Side-chain requirements of a minibinder against carbon monoxide dehydrogenase subunit G

The target is carbon monoxide dehydrogenase subunit G from Deinococcus.

Target sequence: MKLSYSGQEQVQAPPAAVWAFVQDPERVARCLPDVQEVVVKDQTHLEATVQVGVGMVRGKFRFKIEVQPDEAQNRVNVKVQGGGLGSVVDMTAGANIVDNGDGTTTLDWTGDATMRGPVATVGGRVLDVQAQKLIQKTFQNMSAQVGASAGTLA

Starting minibinder: SSFFVAAILQTLYLIIGAALAYRVARSGRREEAERELRAFFERAGINDEEFIEEFLEEMRRQLEEDQ

Structure prediction before any mutation:
């Protein structure tokens, strides 16, 4: 199963706060409800083990994450390799971090994911219709959290 | 950079959870799957009732097509 998505999200925080919010990848990864472990390999590499469960069905997914910031171009690229529940996920994503000049920031982002195994086979039919809405909702939620954190940290 | 990473990880977390819920529903436990998917979305910070109900309706529709 292949997913491709792009969008824009306005964050109610200046670009410096958006960059500052991400200075601790471990803190960001811990925004997930069931993070079991986060290992920071170096400044651009981390691994996360997350337990994902619905009712009695649960499993662990391990993600290897490489962050490729390009502050000179005001861009960030991310690669993710994940495995769990007999499944494999590979994702590449990028975002331009754009200063709006009014204390807000626009994220102009794209992402491509390939999924193989039971997760893709079982969920792919629902996800074929709903994935774009789910992705949009996720970015909206994260955008709101960054705005709130910037206000708290300021 | 970490905002984008957090958004990516939460997206993957939600996608995997939705796939697990569909697996539970296909096993014949539809009411459990729907209840648990709703709780899963809420734990992940998604409380938009219209979004959740639209997702559940699509899941029901696809289960009926699977016969």
């Amino acid at each position: 199963m292949k997913l491709s998505y792009s969008g824009q999200e306005q964050v109610q925080a200046p670009p410096a706060a958006v960059w500052a919010f991400v200075q601790d990848p471990e803190r960001v990864a811990r925004c997930l409800p069931d993070v079991q472990e986060v290992v920071v390999k170096d400044q651009t590499h981390l691994e996360a083990t997350v337990q994902v469960g619905v009712g009695m069905v649960r499993g662990k997914f391990r993600f290897k994450i490489e962050v490729q910031p390009d502050e000179a171009q005001n861009r960030v690229n991310v690669k993710v390799q994940g495995g769990g529940l007999g499944s494999v996920v590979d994702m590449t994503a990028g975002a331009n971090i754009v200063d709006n000049g009014d204390g807000t920031t626009t994220l102009d982002w794209t992402g491509d994911a390939t999924m193989r195994g039971p997760v893709a086979t079982v969920g792919g039919r629902v996800l074929d219709v709903q994935a774009q809405k789910l992705i949009q909702k996720t970015f909206q939620n994260m955008s709101a959290q960054v705005g709130a954190s910037a206000g708290t940290l300021a | 950079s970490s905002f984008f990473v957090a958004a990516i990880l939460q997206t993957l977390y939600l996608i995997i959870g939705a796939a697990l819920a569909y697996r539970v529903a296909r096993s014949g436990r539809r009411e459990e799957a729907e209840r648990e998917l709703r709780a899963f979305f809420e734990r992940a910070g998604i409380n938009d009732e219209e979004f959740i109900e639209e997702f559940l309706e699509e899941m029901r529709r696809q289960l009926e097509e699977d016969q």

All structures and binding outcomes described here are computed predictions rather than measurements.

When L to W at position 12 and A to L at position 18 are introduced into the starting binder, predicted binding is weakened. W12 keeps the leucine's contacts with target F63 and M91 and adds V89, A113 and M115, while L18 reaches target V126. Binder S1, F4 and V5 each give up some packing, but the contacts do not show which mutation is responsible. The starting design remains the incumbent, the best design so far.

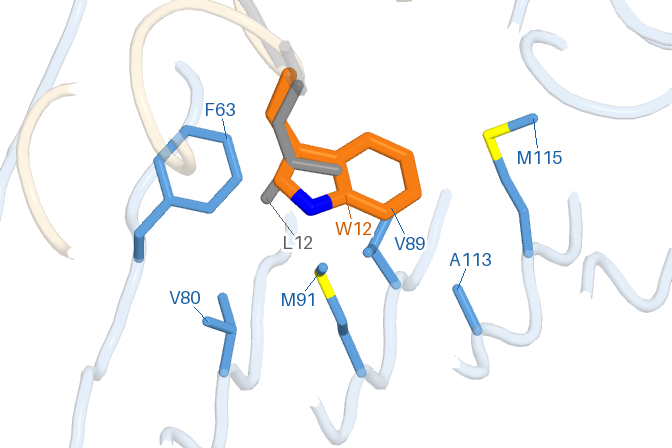
L to W at position 12 beside target F63, V89, M91 and M115, with the old side chain gray, the new one orange and target residues blue. Throughout, dashed lines are the polar contacts of just the one model drawn; some don't hold up in repeat predictions, and the text doesn't count them.

The computed outcome of S to V at position 1 and D to F at position 48 is a large loss in target engagement. The variant has no reliable pose. In the incumbent, S1 rests against target V76 and D48 forms a salt bridge with target K137. Phenylalanine cannot supply that charge pairing, which may contribute.

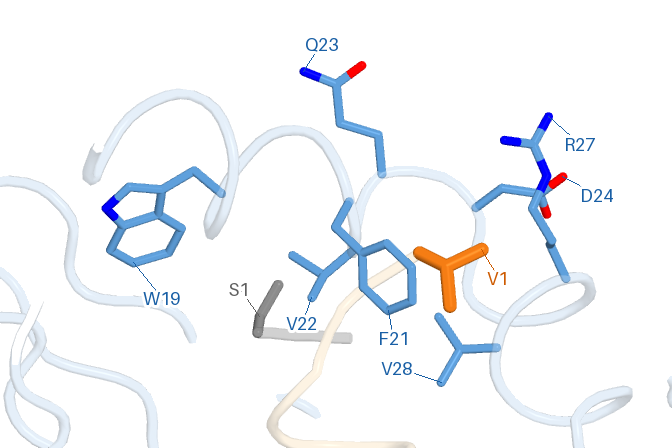
S to V at position 1 near target W19, F21 and V22, with the variant laid onto the earlier pose.

Modeling suggests that, upon mutation of S to F at position 1, A to E at position 7 and Q to Y at position 62, the binder loses affinity. Again it cannot be placed with confidence. A7 originally lies against target F139, a plausibly costly place for a charge, and Q62 hydrogen bonds to the target backbone at R125 and V126.

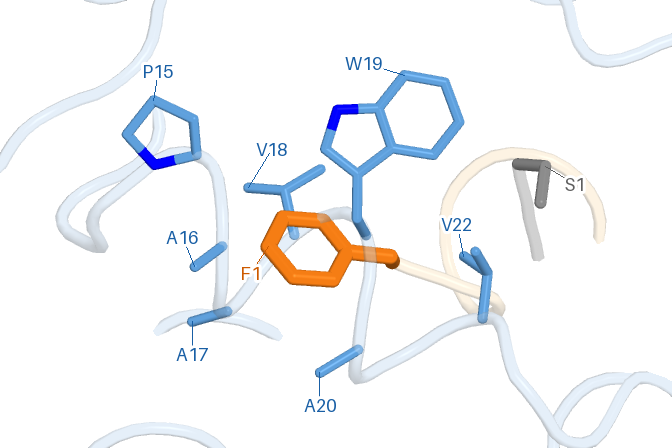
S to F at position 1 near target V18, W19 and V22, with the variant superposed on the earlier pose.

Carrying F to M at position 3 and E to D at position 54, the binder is expected to bind much as the incumbent does. M3 loses target F21 and F139 but keeps L107, M142 and V146 and adds V11, so a flexible hydrophobic residue seems adequate here. The shorter D54 gives up a salt bridge to target K133 at no evident cost. Neither mutation is kept.

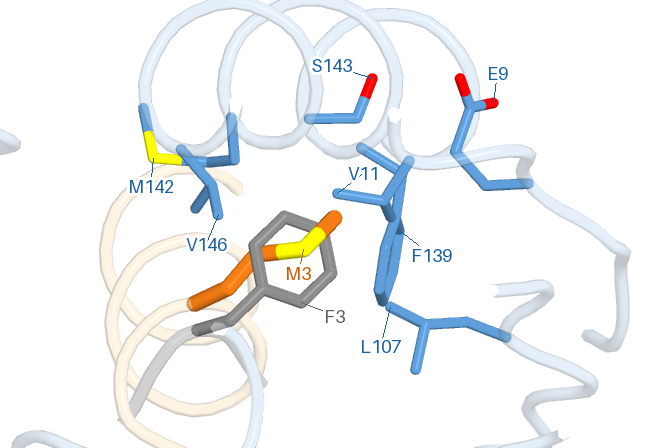
F to M at position 3 among target V11, L107, M142 and V146.

With F to H at position 4, L to I at position 9 and F to N at position 41, predicted binding weakens. F4 fills a hydrophobic site that includes target V76, V78, A95, W109 and F139, of which the more polar H4 retains only V78 and A95. N41 nearly loses target L134, whereas I9 preserves the leucine's contacts. The polar replacements are therefore the likelier causes.

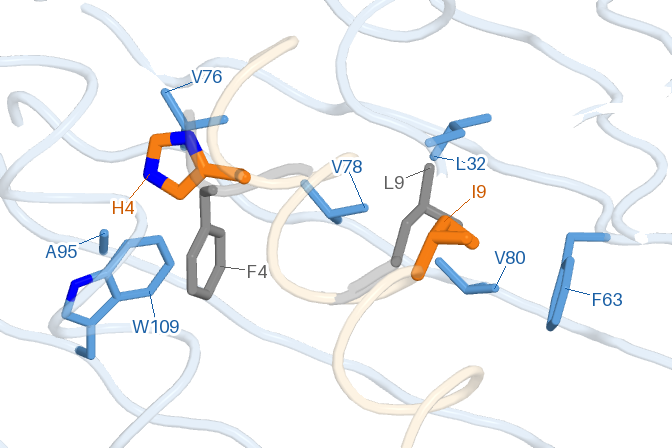
F to H at position 4 and L to I at position 9, with target L32, F63, V76, V78 and A95.

The outcome of L to R at position 20 and D to T at position 66 is a predicted loss. R20 hydrogen bonds to the backbone of target V57 but abandons the leucine's packing on V52 and V54. Since position 66 has no persistent contact in either form, this valine-rich patch probably prefers a nonpolar partner.

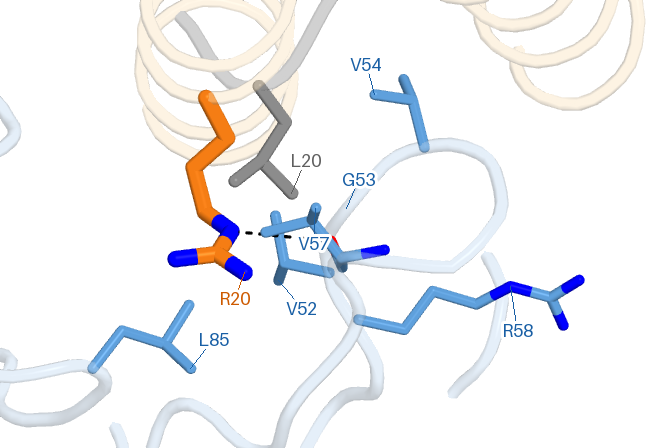
L to R at position 20 beside target V52, V54, V57 and L85.

Upon mutation of F to L at position 4 and I to V at position 46, the modeled binder retains its affinity. L4 loses target A93 and W109 but still meets V76, V78, A95 and F139, and V46 lies against target K137 as the isoleucine does. Position 4 appears to need hydrophobicity more than a ring. The incumbent stands.

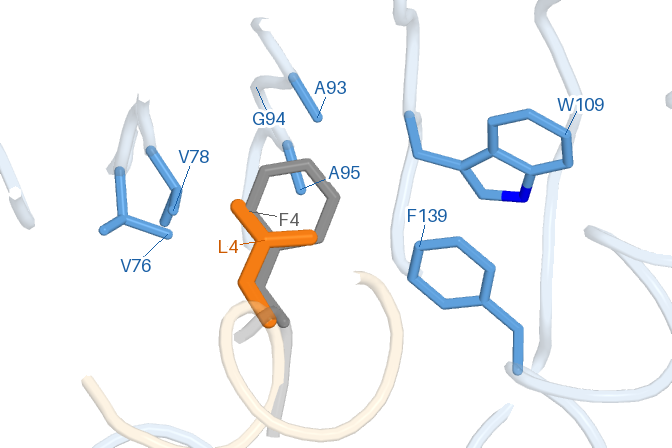
L replacing F at position 4 among target V76, V78, A95, W109 and F139.

Carrying L to W at position 12, G to R at position 45 and M to F at position 59, the binder is predicted to be stronger than the incumbent, and all three mutations are carried forward. W12 extends beyond target F63 and M91 to M1, V89, A113 and M115, apparently filling room that leucine leaves empty. R45 only grazes the target, losing the glycine's backbone hydrogen bond to N141, and F59 takes over the methionine's contact with target V126. Because W12 also occurs in the weaker first variant, its effect seems to depend on the accompanying mutations.

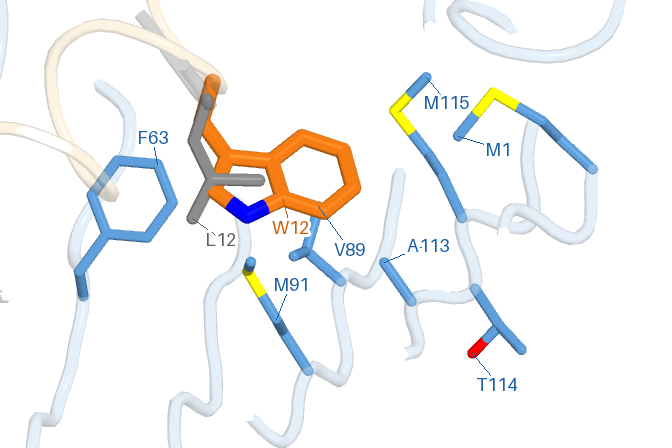
L to W at position 12 among target M1, F63, V89, M91, A113 and M115.

When L to V at position 14, E to I at position 54 and Q to L at position 62 enter this new incumbent, predicted binding is greatly weakened. L62 still touches target R125 but cannot make the glutamine's hydrogen bond to the V126 backbone. V14 and I54 both gain packing, on target L127 and Q130 respectively, so the contacts explain the size of the loss poorly.

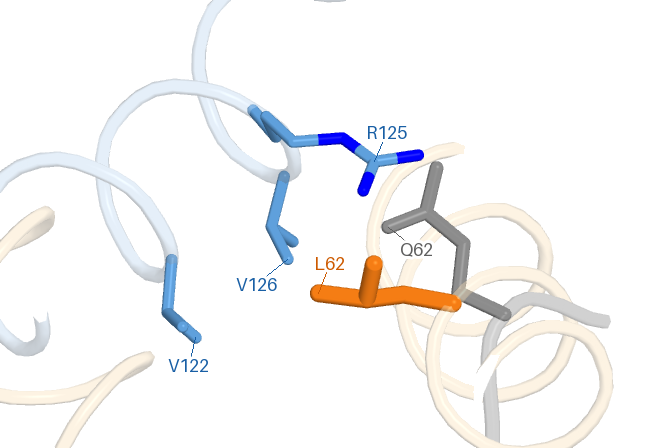
Q to L at position 62 near target V122, R125 and V126, with the old binder laid onto the new pose.

The computed outcome of L to V at position 9, E to K at position 32 and R to H at position 43 is essentially no change, and none is retained. V9 holds target L32 and F63 while losing A48 and I65. H43 drops a salt bridge to target D34, and position 32 stays peripheral. The lost contacts seem dispensable, or are offset by new packing from binder F3 and F40.

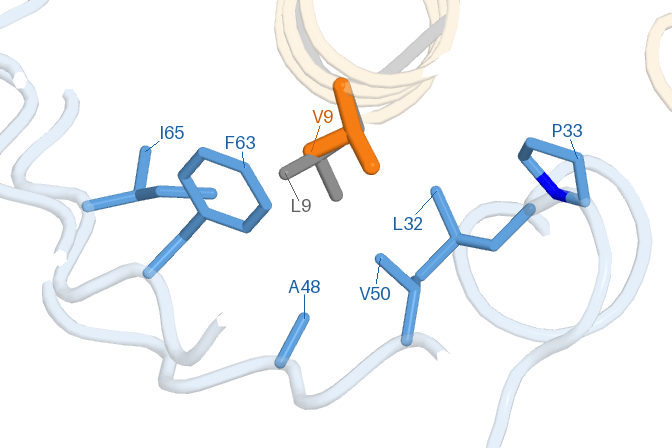
L to V at position 9 with target L32, A48, F63 and I65.

Modeling indicates that, with F to D at position 3 and I to L at position 16, the binder loses affinity. L16 reproduces the isoleucine's contacts with target V52, F61 and V119. D3 forms a salt bridge with target R27 but leaves F21 and L107, and the ion pair probably fails to repay the lost hydrophobic burial.

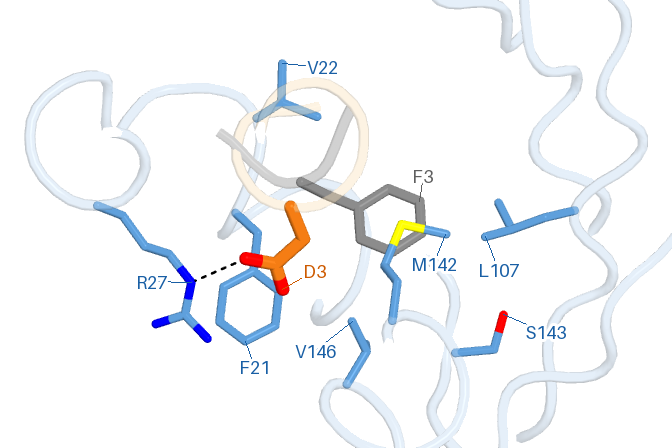
F to D at position 3 near target F21, R27, L107 and M142.

Carrying R to G at position 45, E to D at position 58 and F to M at position 59, the binder is expected to be far weaker than the incumbent. D58 gains a hydrogen bond to target Q130 and a salt bridge to K133 but leaves V129, while M59 loses target V126. Position 45 remains marginal. Polar gains seemingly do not replace packing here, and the reversions at 45 and 59 further suggest that W12 needs support.

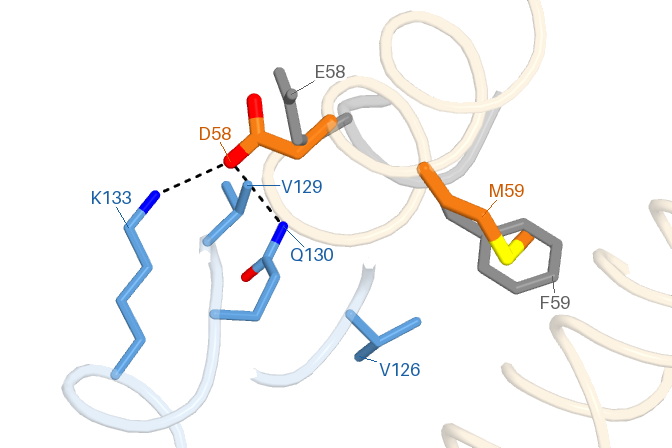
E to D at position 58 and F to M at position 59, facing target V126, V129, Q130 and K133.

When F to E at position 3, A to D at position 7 and I to R at position 8 are introduced, predicted binding is weakened and the pose changes. The original residues pack on hydrophobic target side chains, including F21, F139 and V78 respectively. E3 now has no lasting contact, D7 only brushes target Q130, and R8 pairs with target D34. The charges are probably too costly to bury in the original site.

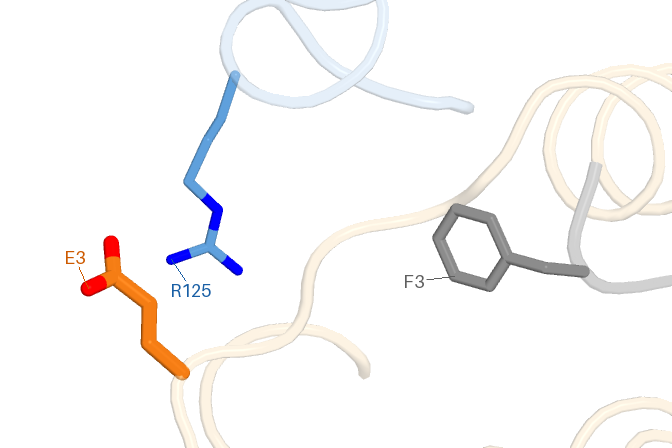
F to E at position 3 with target R125, the old binder being superposed on the new pose.

The predicted outcome of Q to G at position 10 and E to R at position 65 is a loss of engagement. G10 forfeits a hydrogen bond to the backbone of target C31, and glycine tends to destabilize helices. R65 replaces a salt bridge to target R125 with a like-charge approach. Either could account for the result.

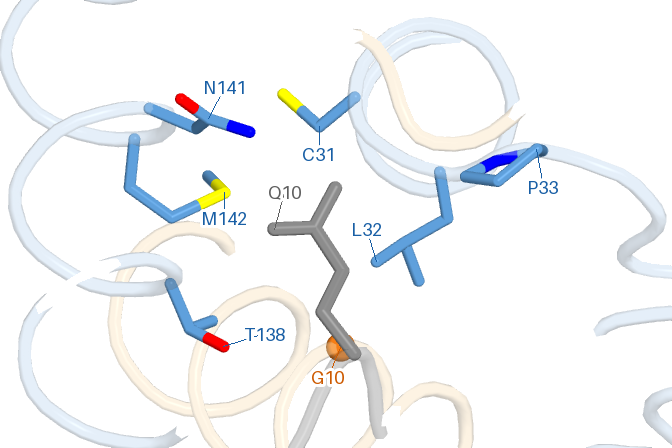
Q to G at position 10 beside target C31, L32 and T138.

Upon mutation of E to V at position 32 and F to W at position 59, the modeled binder loses affinity. Position 32 has little contact to lose. W59 only skims target V126, on which F59 packs, suggesting that the larger ring fits less well.

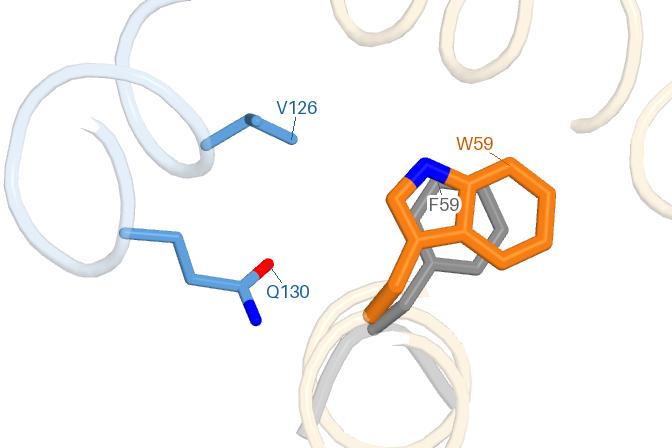
F to W at position 59 near target V126 and Q130.

Carrying L to F at position 9 and R to M at position 23, the binder is predicted to be weaker than the incumbent. F9 loses target A48 and I65, and M23 keeps target V122 but loses V57. Valine at position 9 sheds the same contacts harmlessly, so the cause may instead be the ring's bulk or the loss of R23.

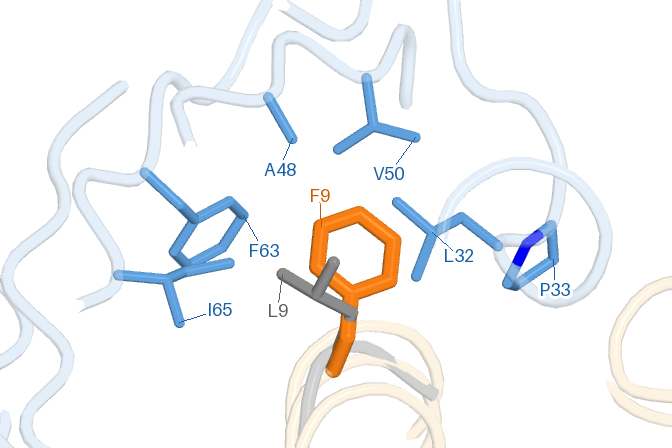
L to F at position 9 among target L32, A48, F63 and I65.

When A to F at position 7 and R to P at position 30 are introduced, predicted binding improves, and both join the incumbent. The alanine touches target F139 and M142, whereas F7 also reaches I135 and T138 along the same helix. Position 30 has no stable contact before or after, making the added hydrophobic packing the likelier source, although an effect of proline on the binder's fold is not excluded.

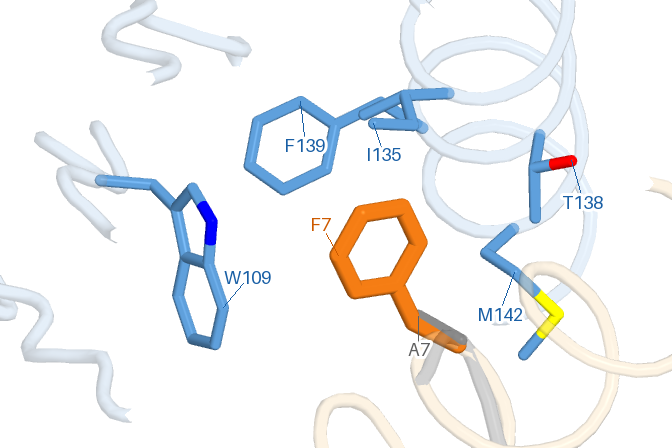
A to F at position 7 against target I135, T138, F139 and M142.

The computed outcome of Y to R at position 13 and A to L at position 18 is an improvement, and both are carried forward. R13 trades the tyrosine's packing on target P33 and V52 for a salt bridge with D34, while keeping V50. L18 packs on target V126, L127, Q130 and L134, a surface that alanine hardly reaches. In the weaker first variant L18 meets only V126, so its fit may depend on the surrounding residues. Neither mutation can be credited alone.

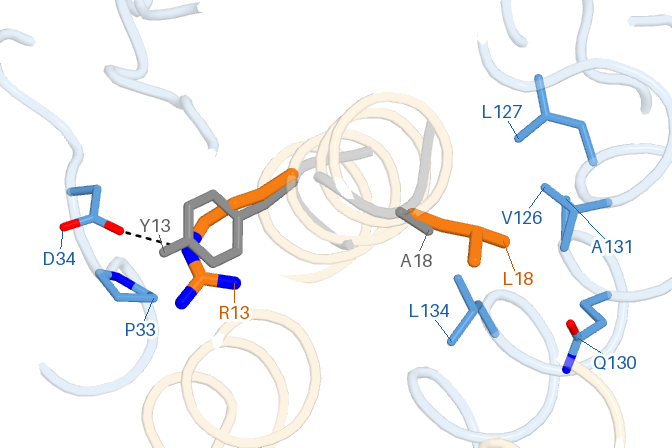
Y to R at position 13 and A to L at position 18, with target D34, V126, L127, Q130 and L134.

Modeling suggests that, upon mutation of L to Y at position 14 and E to N at position 65, the binder loses much of its affinity. Y14, like the leucine, only grazes target L134 and T138, and N65 loses a faint contact with target R125. These small changes do not explain the result, although binder F4, I8 and W12 also lose some packing.

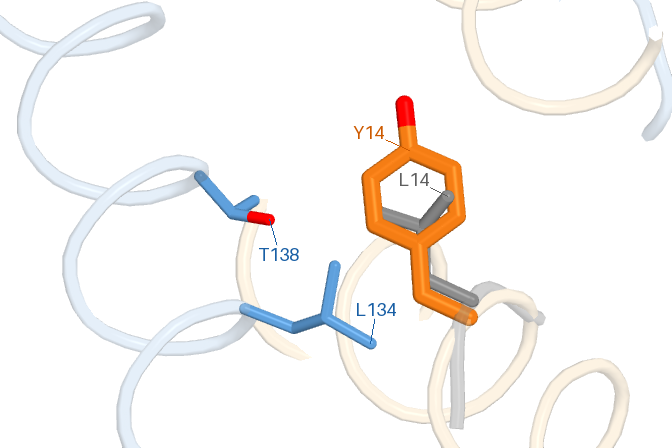
L to Y at position 14 near target L134 and T138.

The best design overall thus carries F7, W12, R13, L18, P30, R45 and F59. It has a confidently modeled interface and is predicted to bind far better than the starting design.

Final minibinder: SSFFVAFILQTWRLIIGLALAYRVARSGRPEEAERELRAFFERARINDEEFIEEFLEEFRRQLEEDQ

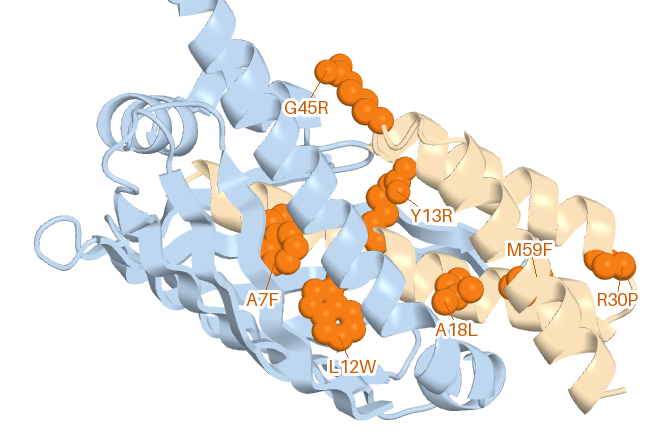
The final complex, with the target pale blue, the binder pale orange and side chains that differ from the start as orange spheres.

The predictions favor a binder whose first helix presents a broad hydrophobic face to this target. Positions 3 and 4 suit large nonpolar residues, with methionine and leucine respectively tolerated in place of phenylalanine. The best combination sets phenylalanine at 7 against target I135 and F139, tryptophan at 12 between target F63, M91 and M115, and leucine at 18 against target V126 and L134, although the last two appear to depend on context. Aliphatic residues suit positions 8, 9, 16 and 20, and phenylalanine is preferred at 59.

Polar residues are favored where they have a partner: Q10 with the backbone of target C31, R13 with target D34, and D48 with target K137. The predictions also support keeping L14, Q62 and E65, as every variant altering them fares worse. They argue against charges at 3, 7, 8 and 20, histidine at 4, glycine at 10, and extra bulk at 9 or 59. Since these mutations all occur in combination, each preference is an inference, but a new salt bridge generally seems a poor exchange for buried hydrophobic packing.